# Designing a minibinder for 2-(R)-hydroxypropyl-CoM dehydrogenase

The target is 2-(R)-hydroxypropyl-CoM dehydrogenase from Methylobrevis pamukkalensis, possibly just one domain of it. Its site combines an exposed strand with neighbouring helices and loops. Every structure and binding outcome here is predicted, not measured.

Target sequence: MAPVGETDDALWEKVLAVNLTGPFRVTRAALPAMLARGGGIFVNTCSIASFLGGRAGFAYTATKHGILGLTRAVAAEYGDRGIRCNGIAPGSVKTGIAQDMTISEAGWALRTKGLATRPPQATGADIAPTAVFLASDAAAYINGTCLVADAGWTAY

Starting 66-residue binder: MDFDNIDFDSIEEEIPDDGFPFPIFTDDYDVLSLIVRRDENGDKYVHRYIQLPDGELELRRYRLER

Predicted structure:
């Protein structure tokens, strides 16, 4: 949850590699066969941090804006060739991945503003039906969008 | 992972436990992206690009329409 002034290069590079570069490379690798085989579907994990600056650390926020951009670009570039590419923007989701994070006083102050109105954390089971919908034929007319799934946290 | 040499069609197929095809977030890993595509035989698969608890990145897949 480090602000930009406390984001060292190692943290930046790690978050970029996982959240942005990896999905870009997997997307690029998947496309040729999908196009040759009449299309396919991407559902990318974005975040409410794809739209807002006050819900996560600096590096994470930047990469989640980047994944939103990737989602839109792929939909625009390949939508007429059978590709659908959409995102899900979860709010606060409980994860089993343990992370030991040192958070500065400035990082805590900013995060606390959002915490006052945060709904109970979701599980993966709360988010998964949205992903299944976006991956299904029921979403055939949906392309290049990102569905916020945050229990109303960012509706106001 | 060697992103330049991904063979999507050779990834060993998973069998989901309770018939639910996949969660986006689980106790075991984070899902970064889902890719729904057909293999060389025309069978439809969901590929999950995931981050494991140790930080490693993997692709896994399972078949749709059983």

The binder's first strand pairs with the target strand running from Ile41 to Thr45, while its loops reach the flanking helices. Each variant is made from, and compared with, the best design so far. Substitutions always refer to the binder.

## 1. p.Pro53Lys

Problem: Would p.Pro53Lys bind more weakly or more strongly than the starting design?

Solution: More strongly, the prediction says. Proline and lysine both rest against target Ile97 from this loop position. Elsewhere, binder Phe25 and Thr26 gain contacts with target Thr95, so a freer backbone may help the binder settle. The substitution is carried forward.

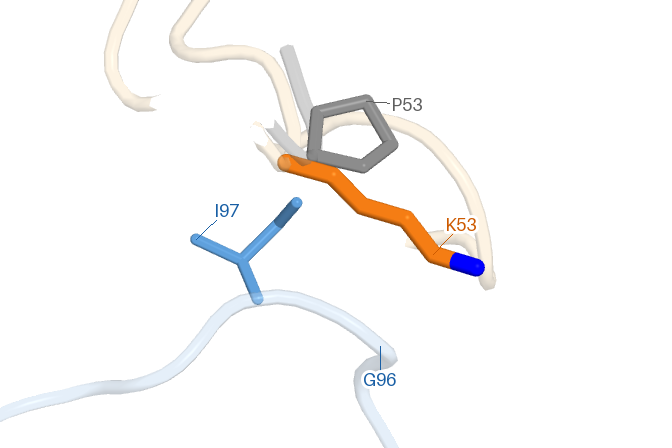
Binder p.Pro53Lys beside target Gly96 and Ile97, with the old side chain gray, the new one orange and target residues blue. These views use one predicted model apiece and draw its polar contacts as dashes; some don't hold up in repeat predictions, and the text doesn't count them.

## 2. p.Lys44Asn

Problem: Hypothetically, would p.Lys44Asn make binding worse or better?

Solution: Far worse, as modelled. In the second strand, lysine only grazes target Asp137, and asparagine makes no lasting contact. Lost charge attraction could contribute, but so slight a contact hardly explains the drop.

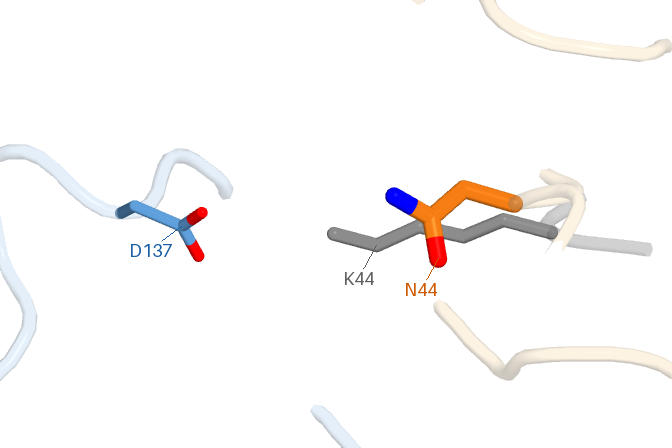
Binder p.Lys44Asn with target Asp137.

## 3. p.Ser33Thr

Problem: Is the p.Ser33Thr variant a weaker or stronger partner?

Solution: Neither, by prediction. Both residues carry a hydroxyl and hydrogen-bond from the first strand to target Asn44. The extra methyl seems to fit without helping, and serine stays.

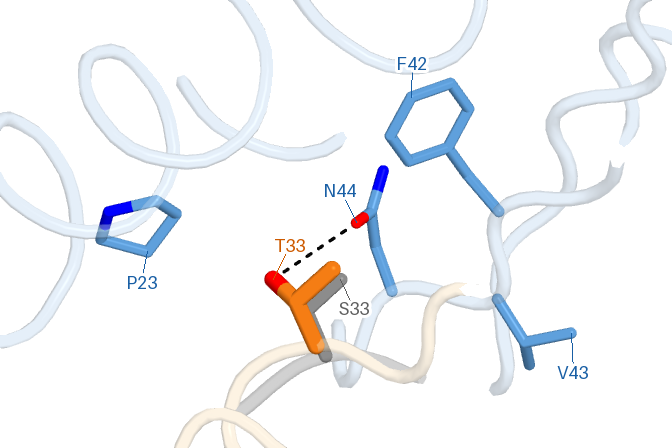
Binder p.Ser33Thr with target Phe42, Val43 and Asn44.

## 4. p.Phe8Arg

Problem: Does p.Phe8Arg compromise binding?

Solution: Yes, predicted binding suffers. The loop phenylalanine lies against target Val26, Ala29 and Ala30, whereas arginine finds no stable contact. Binder Asp9 also loses its salt bridge to target Arg37. A charged group presumably suits this nonpolar helix face poorly.

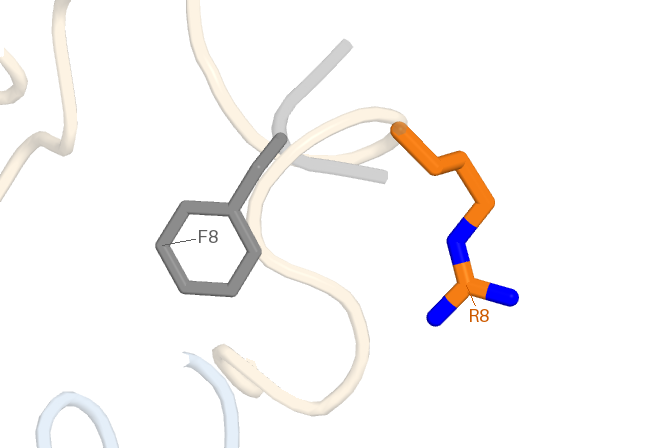
Binder p.Phe8Arg, with the old binder laid onto the new pose and no target residue near enough to draw.

## 5. p.Arg37Glu and p.Gln51Arg

Problem: Do p.Arg37Glu and p.Gln51Arg make the binder stickier?

Solution: No, it is predicted to be far less sticky. In the first strand, glutamate keeps the contact with target Met34 and removes a positive charge near target Arg37. In the second, arginine still touches target Val18 and Ile97 but lacks glutamine's hydrogen bond to target Gln99. Either substitution could be responsible.

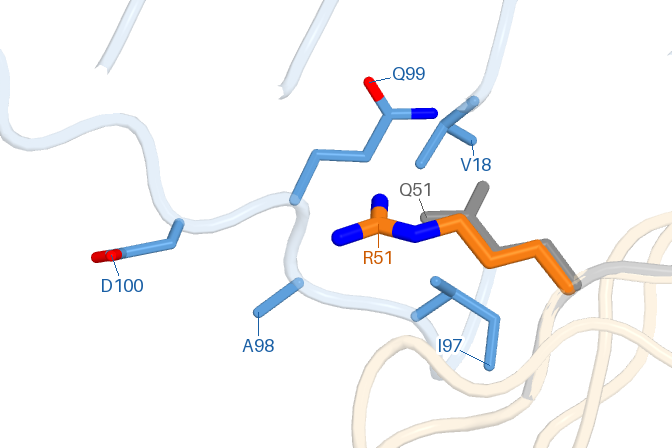
Binder p.Gln51Arg with target Val18, Ile97 and Gln99.

## 6. p.Pro23Ser and p.Glu40Lys

Problem: Do p.Pro23Ser and p.Glu40Lys sacrifice binding strength?

Solution: No, computed strength is preserved. Both sit in loops. Serine gives up proline's contact with target Gly124 and only brushes target Ala128, while residue 40 skims target Arg37 with either charge. Binder Phe20 and Phe22 gain nonpolar contacts, perhaps compensating. Neither substitution is kept.

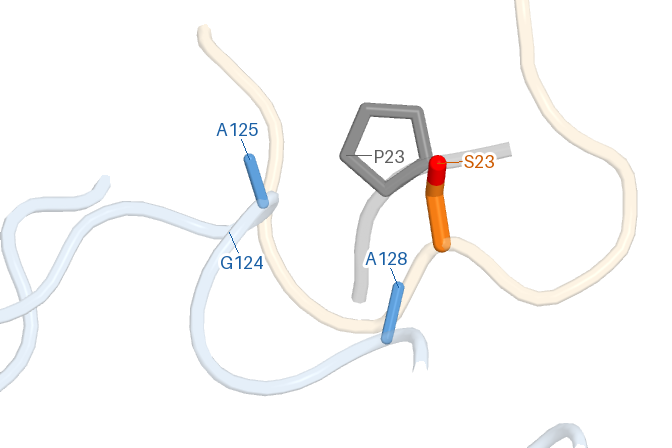
Binder p.Pro23Ser with target Gly124, Ala125 and Ala128.

## 7. p.Ser33Thr and p.Leu34Ile

Problem: Would the variant with p.Ser33Thr and p.Leu34Ile bind more weakly or more strongly?

Solution: Probably neither; the predictions are roughly equal. Threonine keeps the hydrogen bond to target Asn44. Isoleucine, like leucine, meets target Val43 through both backbone and side chain. These conservative changes apparently leave the strand pairing intact, and neither is adopted.

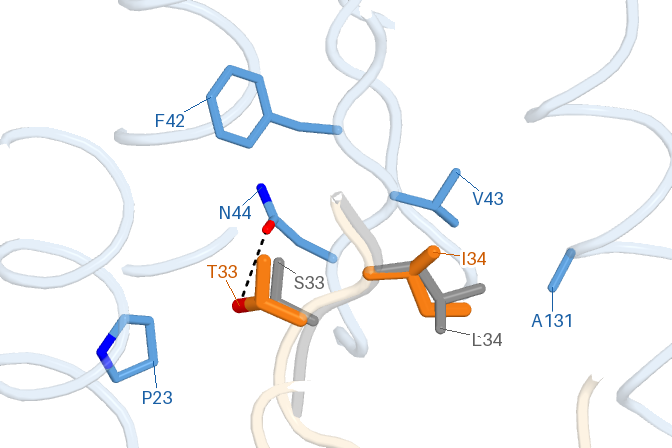
Binder p.Ser33Thr and p.Leu34Ile with target Phe42, Val43 and Asn44.

## 8. p.Phe8Pro

Problem: Hypothetically, would p.Phe8Pro make binding worse or better?

Solution: Worse, in the model. Proline loses phenylalanine's hold on target Val26, Ala29 and Ala30, and binder Phe3 slips off target Gly22 and Arg25. Proline is nonpolar, so avoiding charge is evidently not enough; size and shape probably matter too.

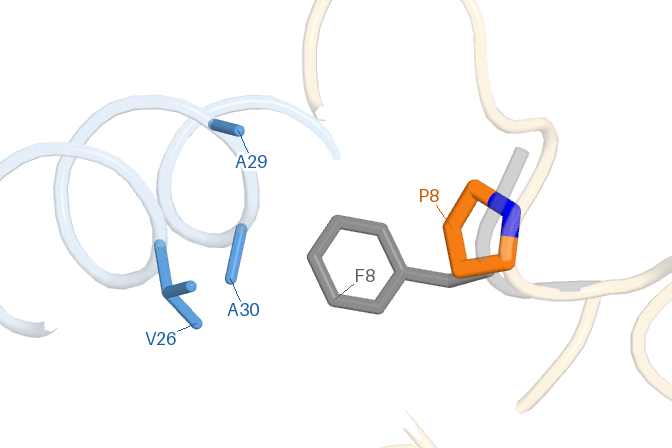
Binder p.Phe8Pro with target Val26, Ala29 and Ala30.

## 9. p.Leu32Pro and p.Ser33Thr

Problem: Is the variant with p.Leu32Pro and p.Ser33Thr a weaker or stronger partner?

Solution: Much weaker, it appears from the prediction. Proline trades leucine's contact with target Val18 for target Pro23, though a backbone hydrogen bond to target Thr45 survives. Threonine still bonds to target Asn44 and is harmless alone, which points to proline. Its constrained backbone and missing amide hydrogen generally suit strands poorly.

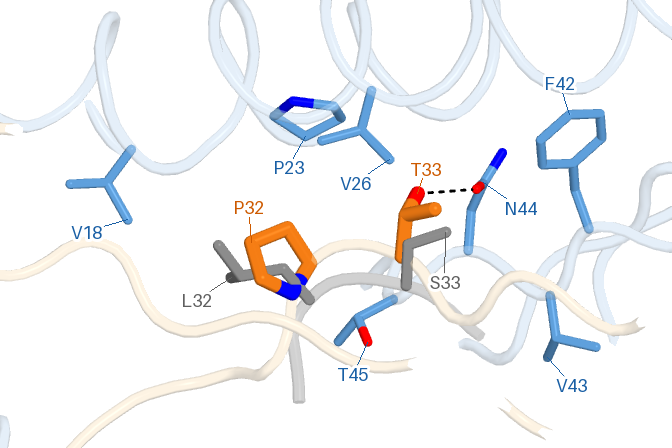
Binder p.Leu32Pro and p.Ser33Thr with target Val18, Pro23, Asn44 and Thr45.

## 10. p.Phe25Thr and p.Ser33Met

Problem: Do p.Phe25Thr and p.Ser33Met compromise binding?

Solution: No, modelled binding is intact. The loop phenylalanine nestles among target Thr45, Pro90, Val93, Thr95, Gly124 and Ile127; threonine just touches Val93 and hydrogen-bonds to Thr95. Methionine exchanges serine's bond to target Asn44 for packing against target Pro23, Val26 and Phe42. A gain may offset a loss, but the pair cannot be separated and is not kept.

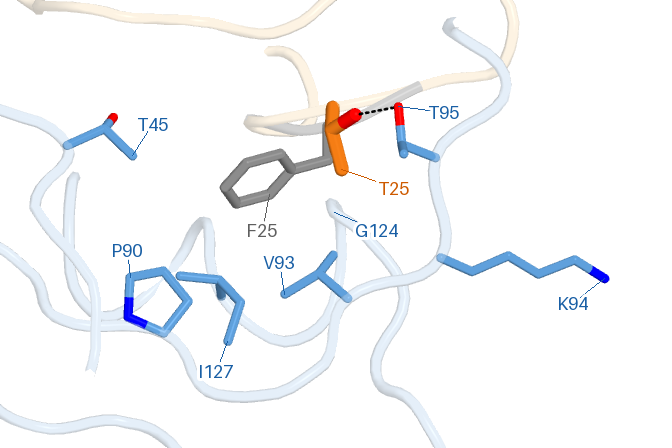
Binder p.Phe25Thr with target Pro90, Val93, Thr95 and Ile127.

## 11. p.Leu34Ile and p.Arg37Met

Problem: Do p.Leu34Ile and p.Arg37Met make the binder stickier?

Solution: No, it is predicted to be about equally sticky. Isoleucine again preserves the contacts with target Val43. Methionine keeps target Met34, adds target Ala33 and removes the like charge near target Arg37. Relieving that repulsion seems insufficient here, and the best design so far stands.

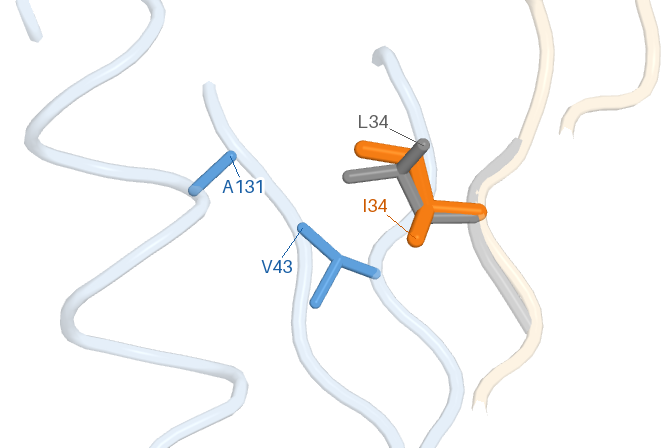
Binder p.Leu34Ile with target Val43 and Ala131.

## 12. p.Phe8Asn

Problem: Does p.Phe8Asn sacrifice binding strength?

Solution: Yes, expected strength falls. Small, polar asparagine holds none of phenylalanine's contacts with target Val26, Ala29 and Ala30, and binder Asp9 loses its salt bridge. As with arginine and proline, the likely cause is a missing hydrophobic anchor.

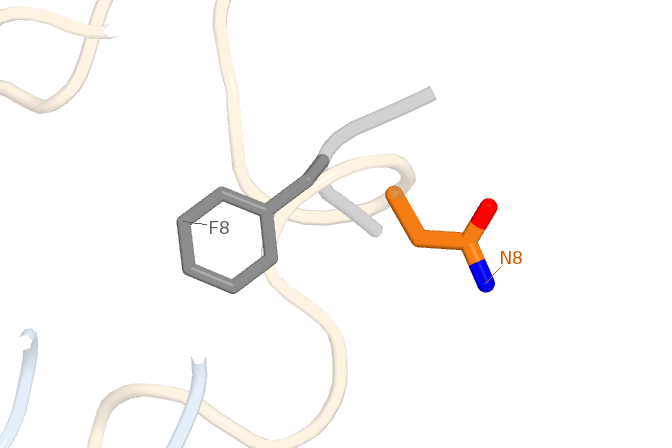
Binder p.Phe8Asn, with the old binder laid onto the new pose and no target residue close enough to show.

## 13. p.Glu14Arg and p.Leu32Pro

Problem: Would the variant with p.Glu14Arg and p.Leu32Pro bind more weakly or more strongly?

Solution: Far more weakly, the model suggests. Loop residue 14 has no steady target contact before or after. Proline again keeps a backbone bond to target Thr45 but loses target Val18. It is the common factor with variant 9, although the charge reversal could contribute.

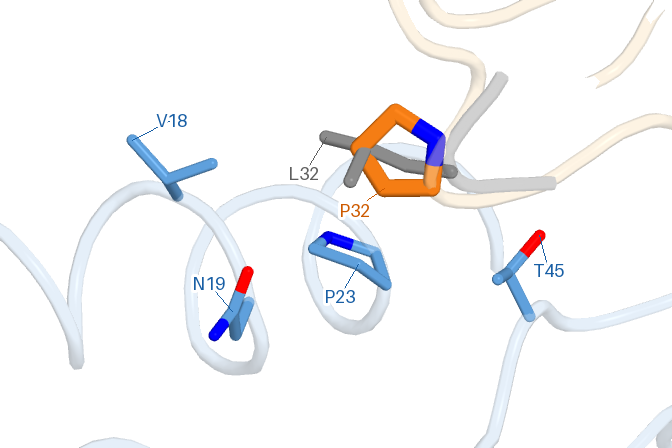
Binder p.Leu32Pro with target Val18, Pro23 and Thr45.

## 14. p.Asp28Tyr and p.Leu34Val

Problem: Hypothetically, would p.Asp28Tyr and p.Leu34Val make binding worse or better?

Solution: Worse, as computed. Loop residue 28 only grazes target Ile97 in either form. Valine keeps the backbone bond to target Val43 but loses the side-chain packing that leucine and isoleucine provide. It may be too short, though tyrosine's role is unresolved.

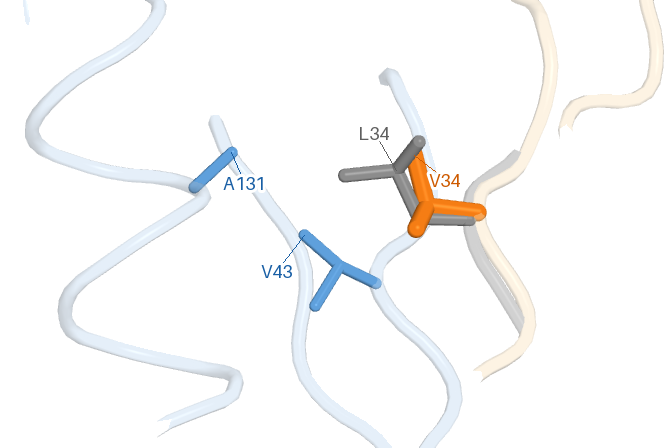
Binder p.Leu34Val with target Val43 and Ala131.

## 15. p.Phe8Met and p.Arg38Glu

Problem: Is the variant with p.Phe8Met and p.Arg38Glu a weaker or stronger partner?

Solution: A far weaker one, by prediction. Methionine retains target Ala30 but releases Val26 and Ala29. In the first strand, glutamate loses arginine's backbone hydrogen bond to target Arg37, and binder Asp9's salt bridge goes too. Both substitutions may contribute.

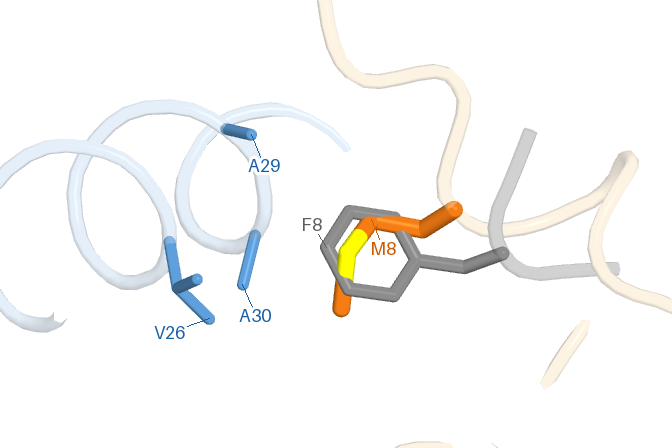
Binder p.Phe8Met with target Val26, Ala29 and Ala30.

## 16. p.Arg37Phe and p.Tyr49Leu

Problem: Do p.Arg37Phe and p.Tyr49Leu compromise binding?

Solution: They don't; they strengthen predicted binding. Phenylalanine lies against target Ala33 as well as Met34, with no like charge near target Arg37. In the second strand, leucine keeps tyrosine's contacts with target Pro23 and Val26 but drops Gly22, while binder Ile6 gains target Val26 and Ala29. Methionine at 37 reaches the same residues without a gain, so the ring, the leucine or both may be responsible. Both are carried forward.

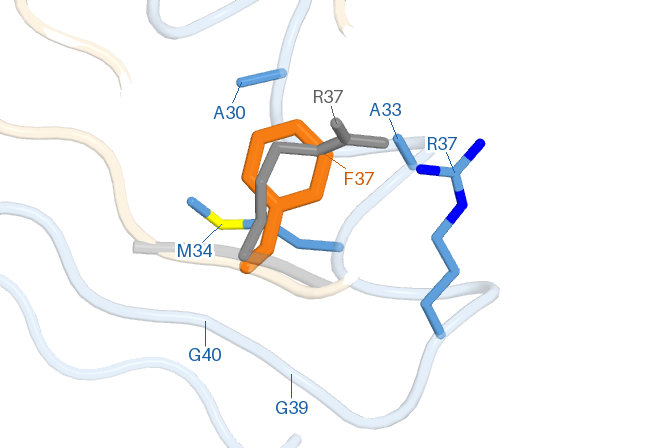
Binder p.Arg37Phe with target Ala33, Met34 and Arg37.

## What the target wants

The best design overall carries p.Arg37Phe, p.Tyr49Leu and p.Pro53Lys. It is predicted to bind far better than the starting design, with a confidently modelled interface.

Final sequence: MDFDNIDFDSIEEEIPDDGFPFPIFTDDYDVLSLIVFRDENGDKYVHRLIQLKDGELELRRYRLER

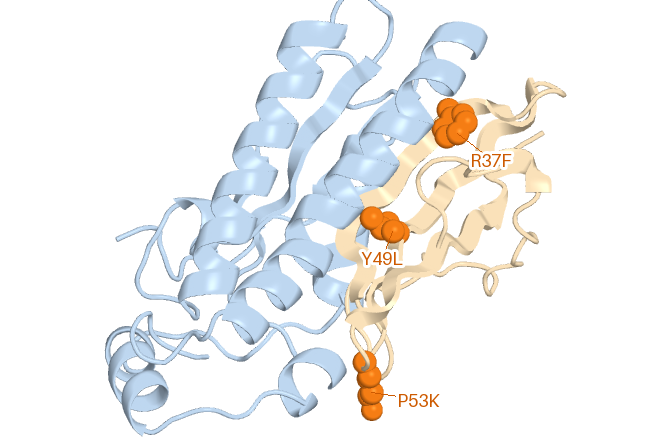
The final complex, with the target pale blue, the binder pale orange and side chains that differ from the start as orange spheres.

The predictions favor a binder strand, residues 31 to 36, paired with target Ile41 to Thr45. Within it, they favor leucine at 32, leucine or isoleucine at 34, and a small hydroxyl side chain at 33 to meet target Asn44.

On the helix bearing target Val26, they favor large hydrophobic side chains, most clearly binder Phe8. Binder Phe37 and Leu49 are favored as a pair, and lysine beats proline at 53. Binder Phe25 packs widely, yet threonine is tolerated there alongside methionine at 33.

The predictions argue against arginine, asparagine or proline at binder position 8, proline at 32 and asparagine at 44. Valine at 34, methionine at 8, glutamate at 37 or 38 and arginine at 51 also warrant caution, although each is tested only alongside another substitution.